Our starting design is a nanobody that sits against the helices of a ribbon-helix-helix domain-containing protein from Vibrio. Its structures are computed, and the effect of each swap is inferred from those predictions rather than measured.

The target: MCEIFANQPKENYQFITRSVRIDGHATSVKLEASFWNILEEIAQAQSMSLPRFIGLIYREALEYTGDITNFASLLRCACLIYLRDPTDVMTHVRSQLLASRTSTV

The starting nanobody: QVQLQESGGGLVQAGGSLRLSCAASGQTDSILSMGWFRQAPGKEREFVALIFRSTDRTYYADSVQGRFTISRDNAETTVYLQMNSLKPEDTAVYYCAAKILGSDDEPNKWDYWGQGTQVTVSS

Structure prediction before any mutation:
């Protein structure tokens, strides 16, 4: 059944470019809309803004690998890791949300 | 813009069950997540549960884990809170909330709120 893939809404894979701040410098990241949506979900689950979450990924990836040559692809693969098995990512949400009491008034 | 309307609150005996509904209308395709909060008299509003629209992944406050279940319907416009094994301390006004894609200047801020529905658990 290829219809699920081939006839999906075109908005799912519309390119969106966002400017994000990494280590004090503005960096442009281009991803399909569906990946931005998943990154926002992960960021909310970590009680972080999206720019802060992306910056954290960048710094940790640089620390582990010493070089980042394809950051957009790294972010897409992070979304796939999350979608395949969310357990480790999602277990942190309880302590963050509990501490934050997200309603401010 | 999104409008939220809660329903299903009421009076129930301790140990009982109740199911809350939250109907969303308007630009619902912009919703990142929906959640439930509660506020007892004289206390601060507290997080209860959330569900992500894209993935149906869910989170619960420790105080309700294992007793409450958040879910949504196939149309993705109504979210439910199934509350089992209710205790008197669950007595509160329950609010539905929605967080919108792309609005995240404050990661813990929820963008839209319902009017609330009263849940009262008697001993």

Numbering runs straight along each chain, with no antibody scheme. The nanobody's CDR1 and CDR3 gather around the target's N37, E40 and Q44, and CDR3 also reaches a loop at S47 and M48. CDR2 spans from the target's E41 to its helical residues between Y82 and R94. Swaps are always in the nanobody, and the residues they touch are the target's. Each mutant faces the incumbent, the best design so far.

L32 rests against E40, E41 and Q44, while D104 grazes the target's L50. Is L32R+D104N going to bind worse? Yes, it is predicted to. R32 forms a salt bridge with E40 and a hydrogen bond to Q44, and N104 bonds to E40. But R32 leaves E41 and the framework loses L97, so perhaps the polar gains fail to repay the lost packing.

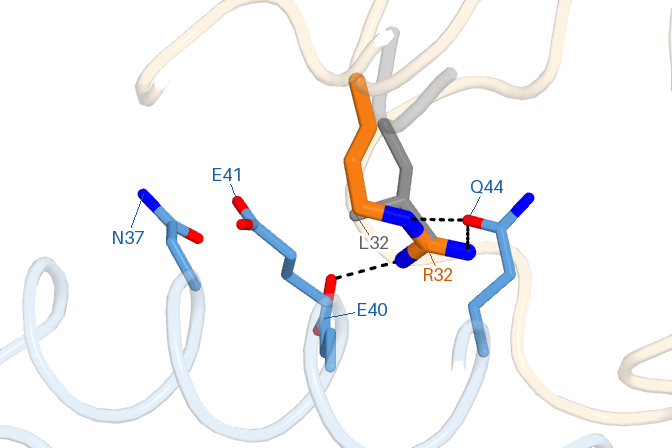
L32R near the target's E40, E41 and Q44, with the old side chain gray, the new one orange and target residues blue. The close-ups each come from a single predicted structure, whose polar contacts are dashed; some don't hold up in repeat predictions, and the text doesn't count them.

Y59 lies on M90, V93 and R94 and hydrogen-bonds to M90's backbone, and L32 sits as before. What does L32I+Y59I do to predicted affinity? Lowers it. I59 adds L97 but has no hydroxyl for that bond, and I32 keeps only E40. Isoleucine branches close to the backbone and may fit position 32 less well than leucine.

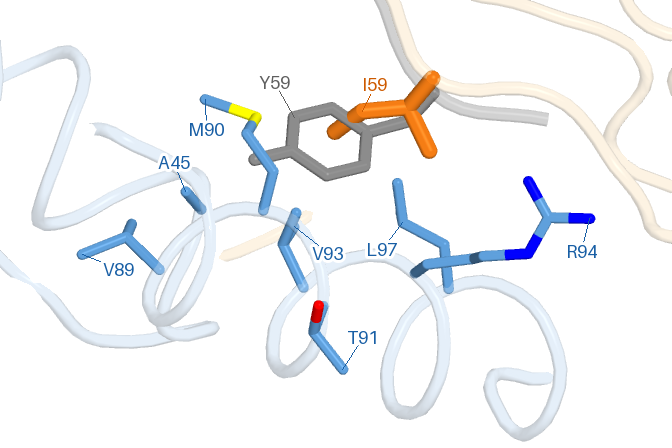
Y59I beside the target's M90, V93, R94 and L97.

Besides L32, consider S54, which brushes I38 and E41, I100, which has no steady partner, and P107, which rests on S47 and M48. Would binding be better or worse after L32N+S54F+I100L+P107R? Far worse, the prediction says. The mutant finds no reliable placement, leaving no contacts to explain the loss.

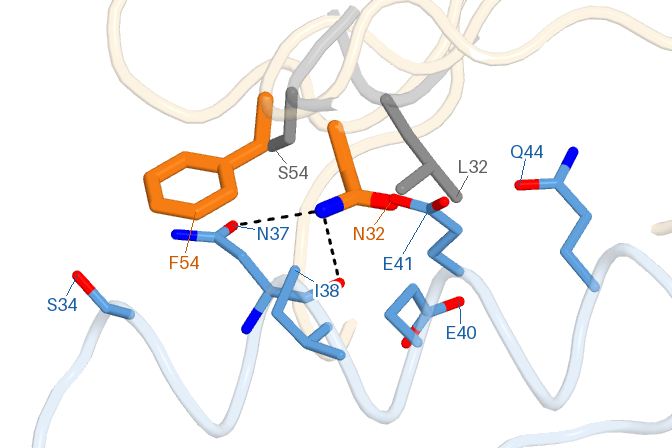
L32N+S54F with the target's I38, E40, E41 and Q44.

The nanobody's L50 leans on L97, near Y59's patch on M90, V93 and R94. What is the predicted effect of L50V+Y59D? Negative. The shorter V50 scarcely reaches L97, and D59 gives up M90 while forming a salt bridge and a backbone hydrogen bond with R94. Nonpolar coverage may matter more here than a charge pair.

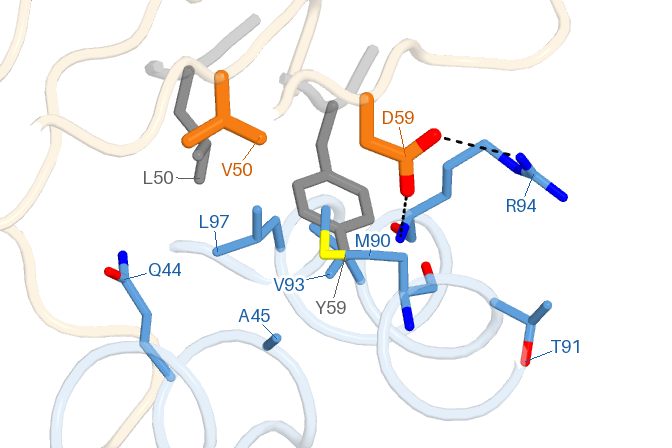
L50V+Y59D by the target's M90, V93, R94 and L97.

In CDR3, L101 touches N37 and E40, and P107 lies on S47 and M48. Should we expect L101Y+P107E to boost binding? Yes, a boost is likely. Y101 keeps the leucine's partners, while E107 lies along M48, S49 and R52, bonding to S49's backbone and pairing with R52's positive charge. That anchor is a plausible cause, though the swaps are not tested apart. Both enter the incumbent.

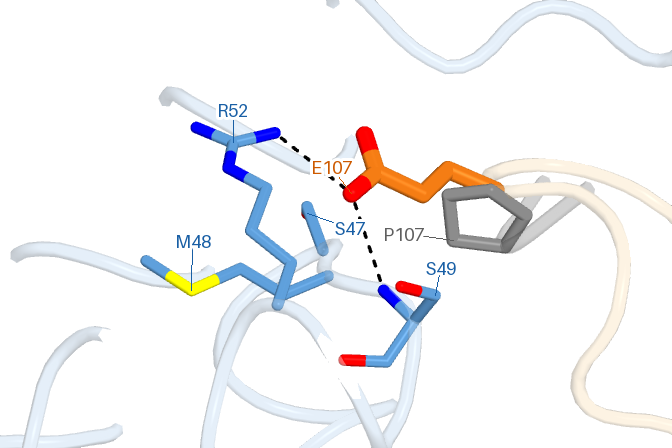
P107E at the target's S47, M48, S49 and R52.

I100 now skims E40, and G102 hydrogen-bonds to it through its own backbone. Is I100H+G102Y going to bind worse? Yes, in the model. H100 still only skims E40, whereas Y102 keeps the backbone bond, adds one to N37 and presses on R18 and E40. These added contacts do not explain the decline.

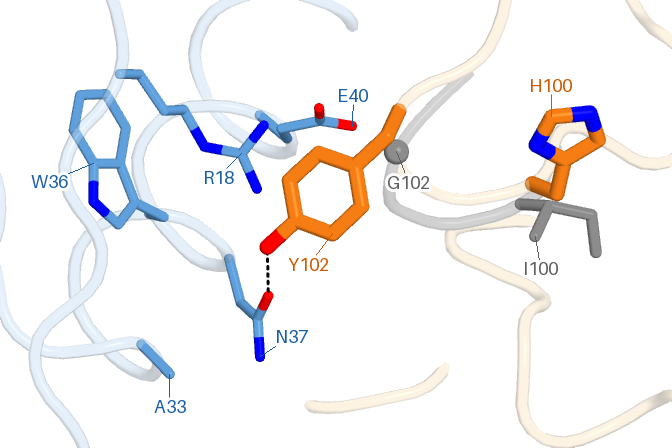
I100H+G102Y near the target's R18, N37 and E40.

F52 covers E41, Q44 and A45. R57 bonds to the backbone of Y82 and L83 and touches P86, Y59 now rests on M90 and T91, and S103 grazes E40. What does F52Q+R57N+Y59M+S103D do to computed affinity? Lowers it sharply, with no dependable pose emerging. Changing so much of CDR2 may remove its footing, but no single swap can be blamed.

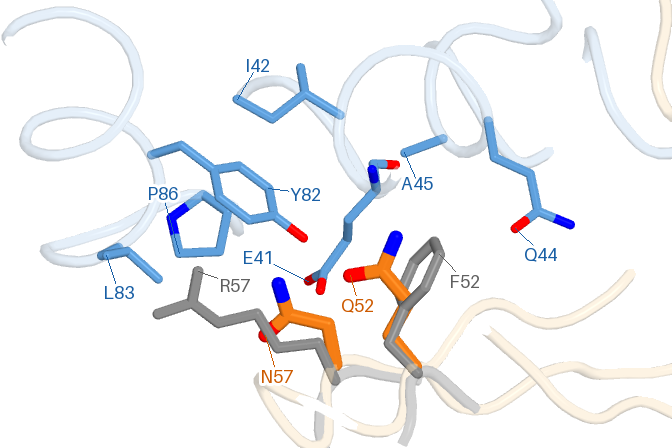
F52Q+R57N overlaid on the incumbent's pose, with the target's E41, Q44, A45, Y82 and L83.

Y59 sits on M90 and T91, and Y101 on N37 and E40. Would binding be better or worse after Y59F+Y101K? Worse, the model suggests. F59 trades T91 for V93, and K101 keeps only N37. A lysine near the acidic E40 sounds attractive, yet no salt bridge appears, and the ring it replaces may supply useful packing.

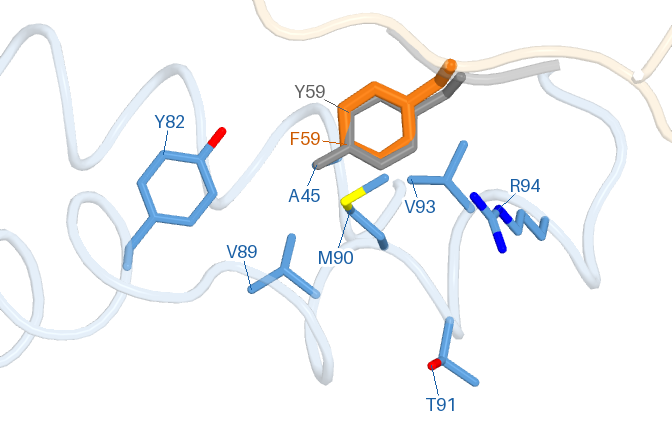
Y59F among the target's M90, T91 and V93.

R57 holds Y82, L83 and P86, and Y101 meets N37 and E40. How is R57K+Y101F predicted to affect binding? Negatively. K57 loses the backbone bonds and touches only Y82, while F101 drops E40. The nanobody's S54 gains a bond to E41, but these conservative swaps seem to shed contact without replacing enough of it.

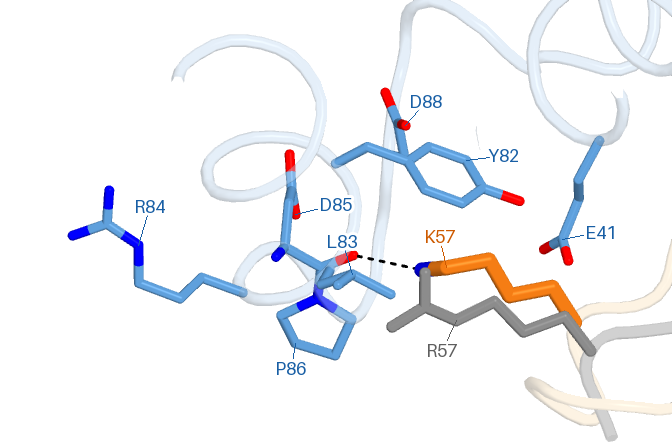
R57K beside the target's Y82, L83 and P86.

S54 lightly touches E41, Y59 rests on M90 and T91, I100 skims E40, and G102 offers E40 a backbone bond. Should we expect S54A+Y59M+I100L+G102R to boost binding? Yes, the prediction improves. A54 and L100 stay marginal, while the flexible, nonpolar M59 settles on A45, M90 and V93. R102 keeps the backbone bond, bonds to N37 and forms a salt bridge with E40, which the earlier tyrosine could not. Positions 59 and 102 are the likelier contributors, and all four swaps join the incumbent.

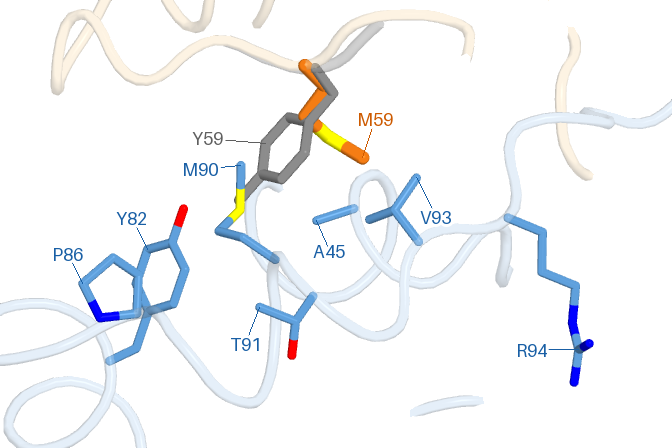
Y59M with the target's A45, M90 and V93.

F52 still covers E41, Q44 and A45, and S103 is at the fringe of E40. Is F52Q+S103M going to bind worse? Yes, the prediction is much worse, with no trustworthy pose. Both mutants carrying F52Q lose their placement, which points to the ring as a support, though both also change position 103.

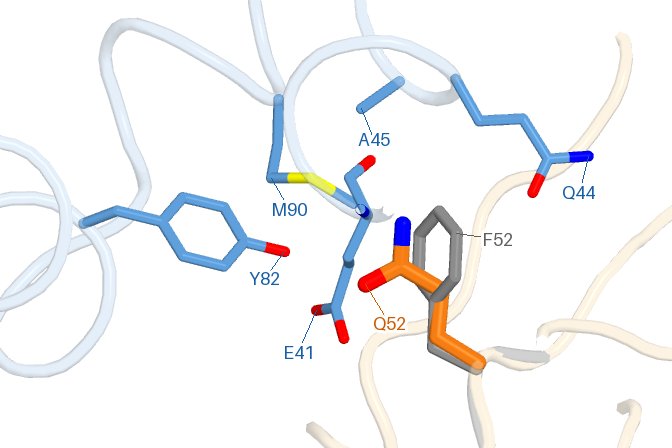
F52Q overlaid on the incumbent's pose, by the target's E41, Q44 and A45.

R53 has no lasting contact, while R57 bonds to the backbone of Y82 and L83 and touches P86. What does R53S+R57M do to predicted affinity? Raises it, and both swaps are kept. The pose shifts: S53 stays free, M57 lies on P86 and M90, and the nanobody's T55 reaches P86. In CDR3, R102 adds a bond to A33's backbone, D105 takes over from D104 in pairing with R18, and E107 packs less against R52 but keeps its salt bridge. R57's bonds are therefore dispensable, perhaps because methionine finds a nonpolar seat that lysine did not.

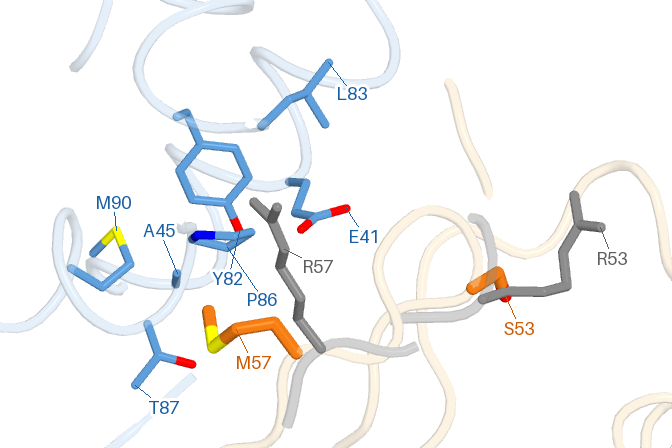
R53S+R57M with the target's Y82, L83, P86 and M90.

The nanobody's L50 now grazes Q44, and R102 ties together A33, N37 and E40. Would binding be better or worse after L50H+R102Q? Far worse, by the computation. H50 and L32 gain packing on Q44, but Q102 keeps only the backbone bond to E40 and leans on R18, which loses its salt bridge with D105. Losing these polar links probably hurts, although H50 may contribute.

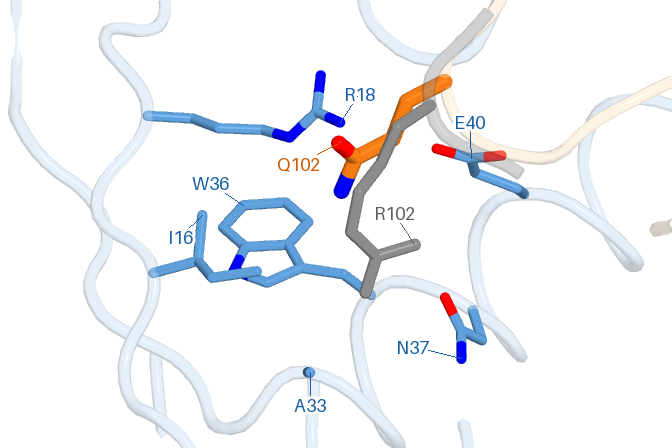
R102Q near the target's R18, A33, N37 and E40.

F52 lies over E41, Q44 and A45, and A54 brushes I38 and E41. What is the modelled effect of F52P+A54V? Negative, and strongly so. The nanobody docks differently, with P52 on N37 and V54 on I16 and A33. Proline lacks the ring's reach and constrains the backbone, which may dislodge CDR2.

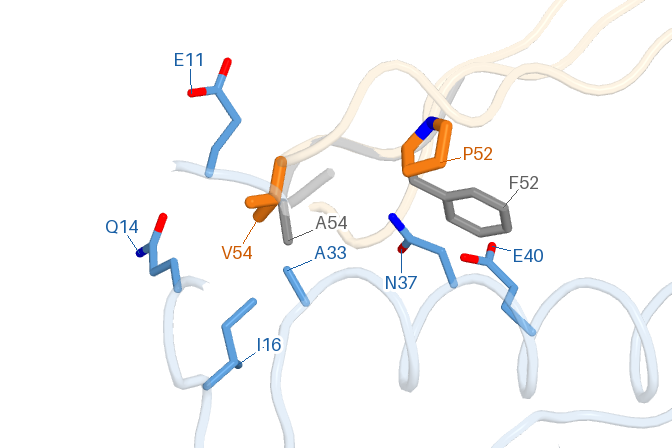
F52P+A54V, with the incumbent overlaid on the mutant's pose, by the target's I16, A33 and N37.

M57 rests on P86 and M90, and M59 on A45 and R94. R102 grips A33, N37 and E40, while E107 holds M48, S49 and R52. Should we expect M57R+M59Y+R102F+E107R to boost binding? No, expect a steep decline. In a shifted pose, R57 regains its old bonds and Y59 touches only A45. F102 packs on R18 and W36 but keeps only its backbone bond, R107 has no steady partner, and D105 loses R18 and P51. The loss of CDR3's charge pairs is a likely cause.

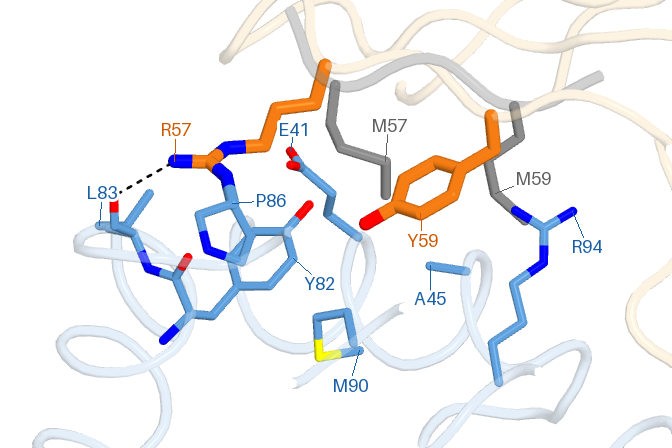
M57R+M59Y among the target's A45, Y82, L83, P86 and M90.

T55 hydrogen-bonds to E41 and touches P86, while E107 bonds to S49 and pairs with R52. Is T55K+E107I going to bind worse? Yes, it is predicted to be far worse, and no convincing pose appears. Isoleucine cannot make the glutamate's polar links and lysine may be too long for threonine's place, but their effects cannot be separated.

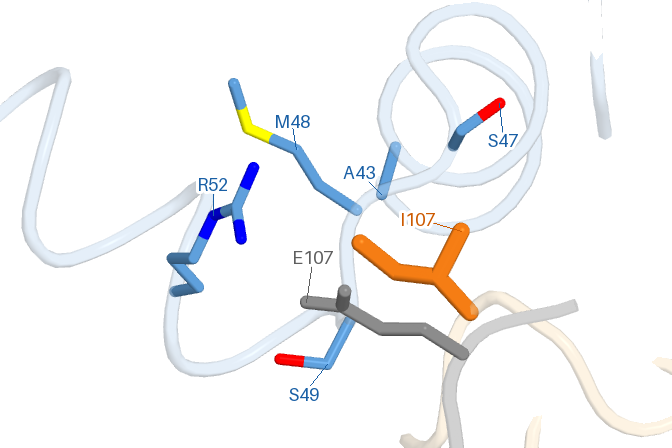
E107I overlaid on the incumbent's pose, at the target's M48, S49 and R52.

The best design is thus the incumbent carrying R53S+S54A+R57M+Y59M+I100L+L101Y+G102R+P107E. It is predicted to bind far better than the start, with a confidently modelled interface.

Its sequence: QVQLQESGGGLVQAGGSLRLSCAASGQTDSILSMGWFRQAPGKEREFVALIFSATDMTMYADSVQGRFTISRDNAETTVYLQMNSLKPEDTAVYYCAAKLYRSDDEENKWDYWGQGTQVTVSS

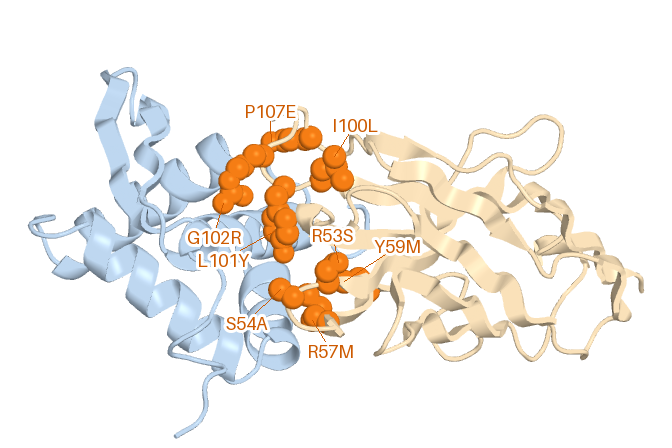
The whole final complex, with the target pale blue, the nanobody pale orange and side chains that differ from the start as orange spheres.

What does this target want? Since swaps always come in groups, each preference is an inference. The predictions favor an aromatic ring at nanobody position 52 over E41, Q44 and A45, and flexible nonpolar side chains at 57 and 59 against P86, M90, A45 and R94. In CDR3 they favor matched charges: arginine at 102 for E40 and N37, glutamate at 107 for R52 and S49's backbone, and aspartate at 105 for R18. Around these, they favor keeping the nanobody's L32 on E40 and E41, S33 and K99 at Q44, T55 on E41 and Y101 on N37. They weigh against removing the ring at 52, giving up the charges at 102 or 107, and trading away packing for a new salt bridge.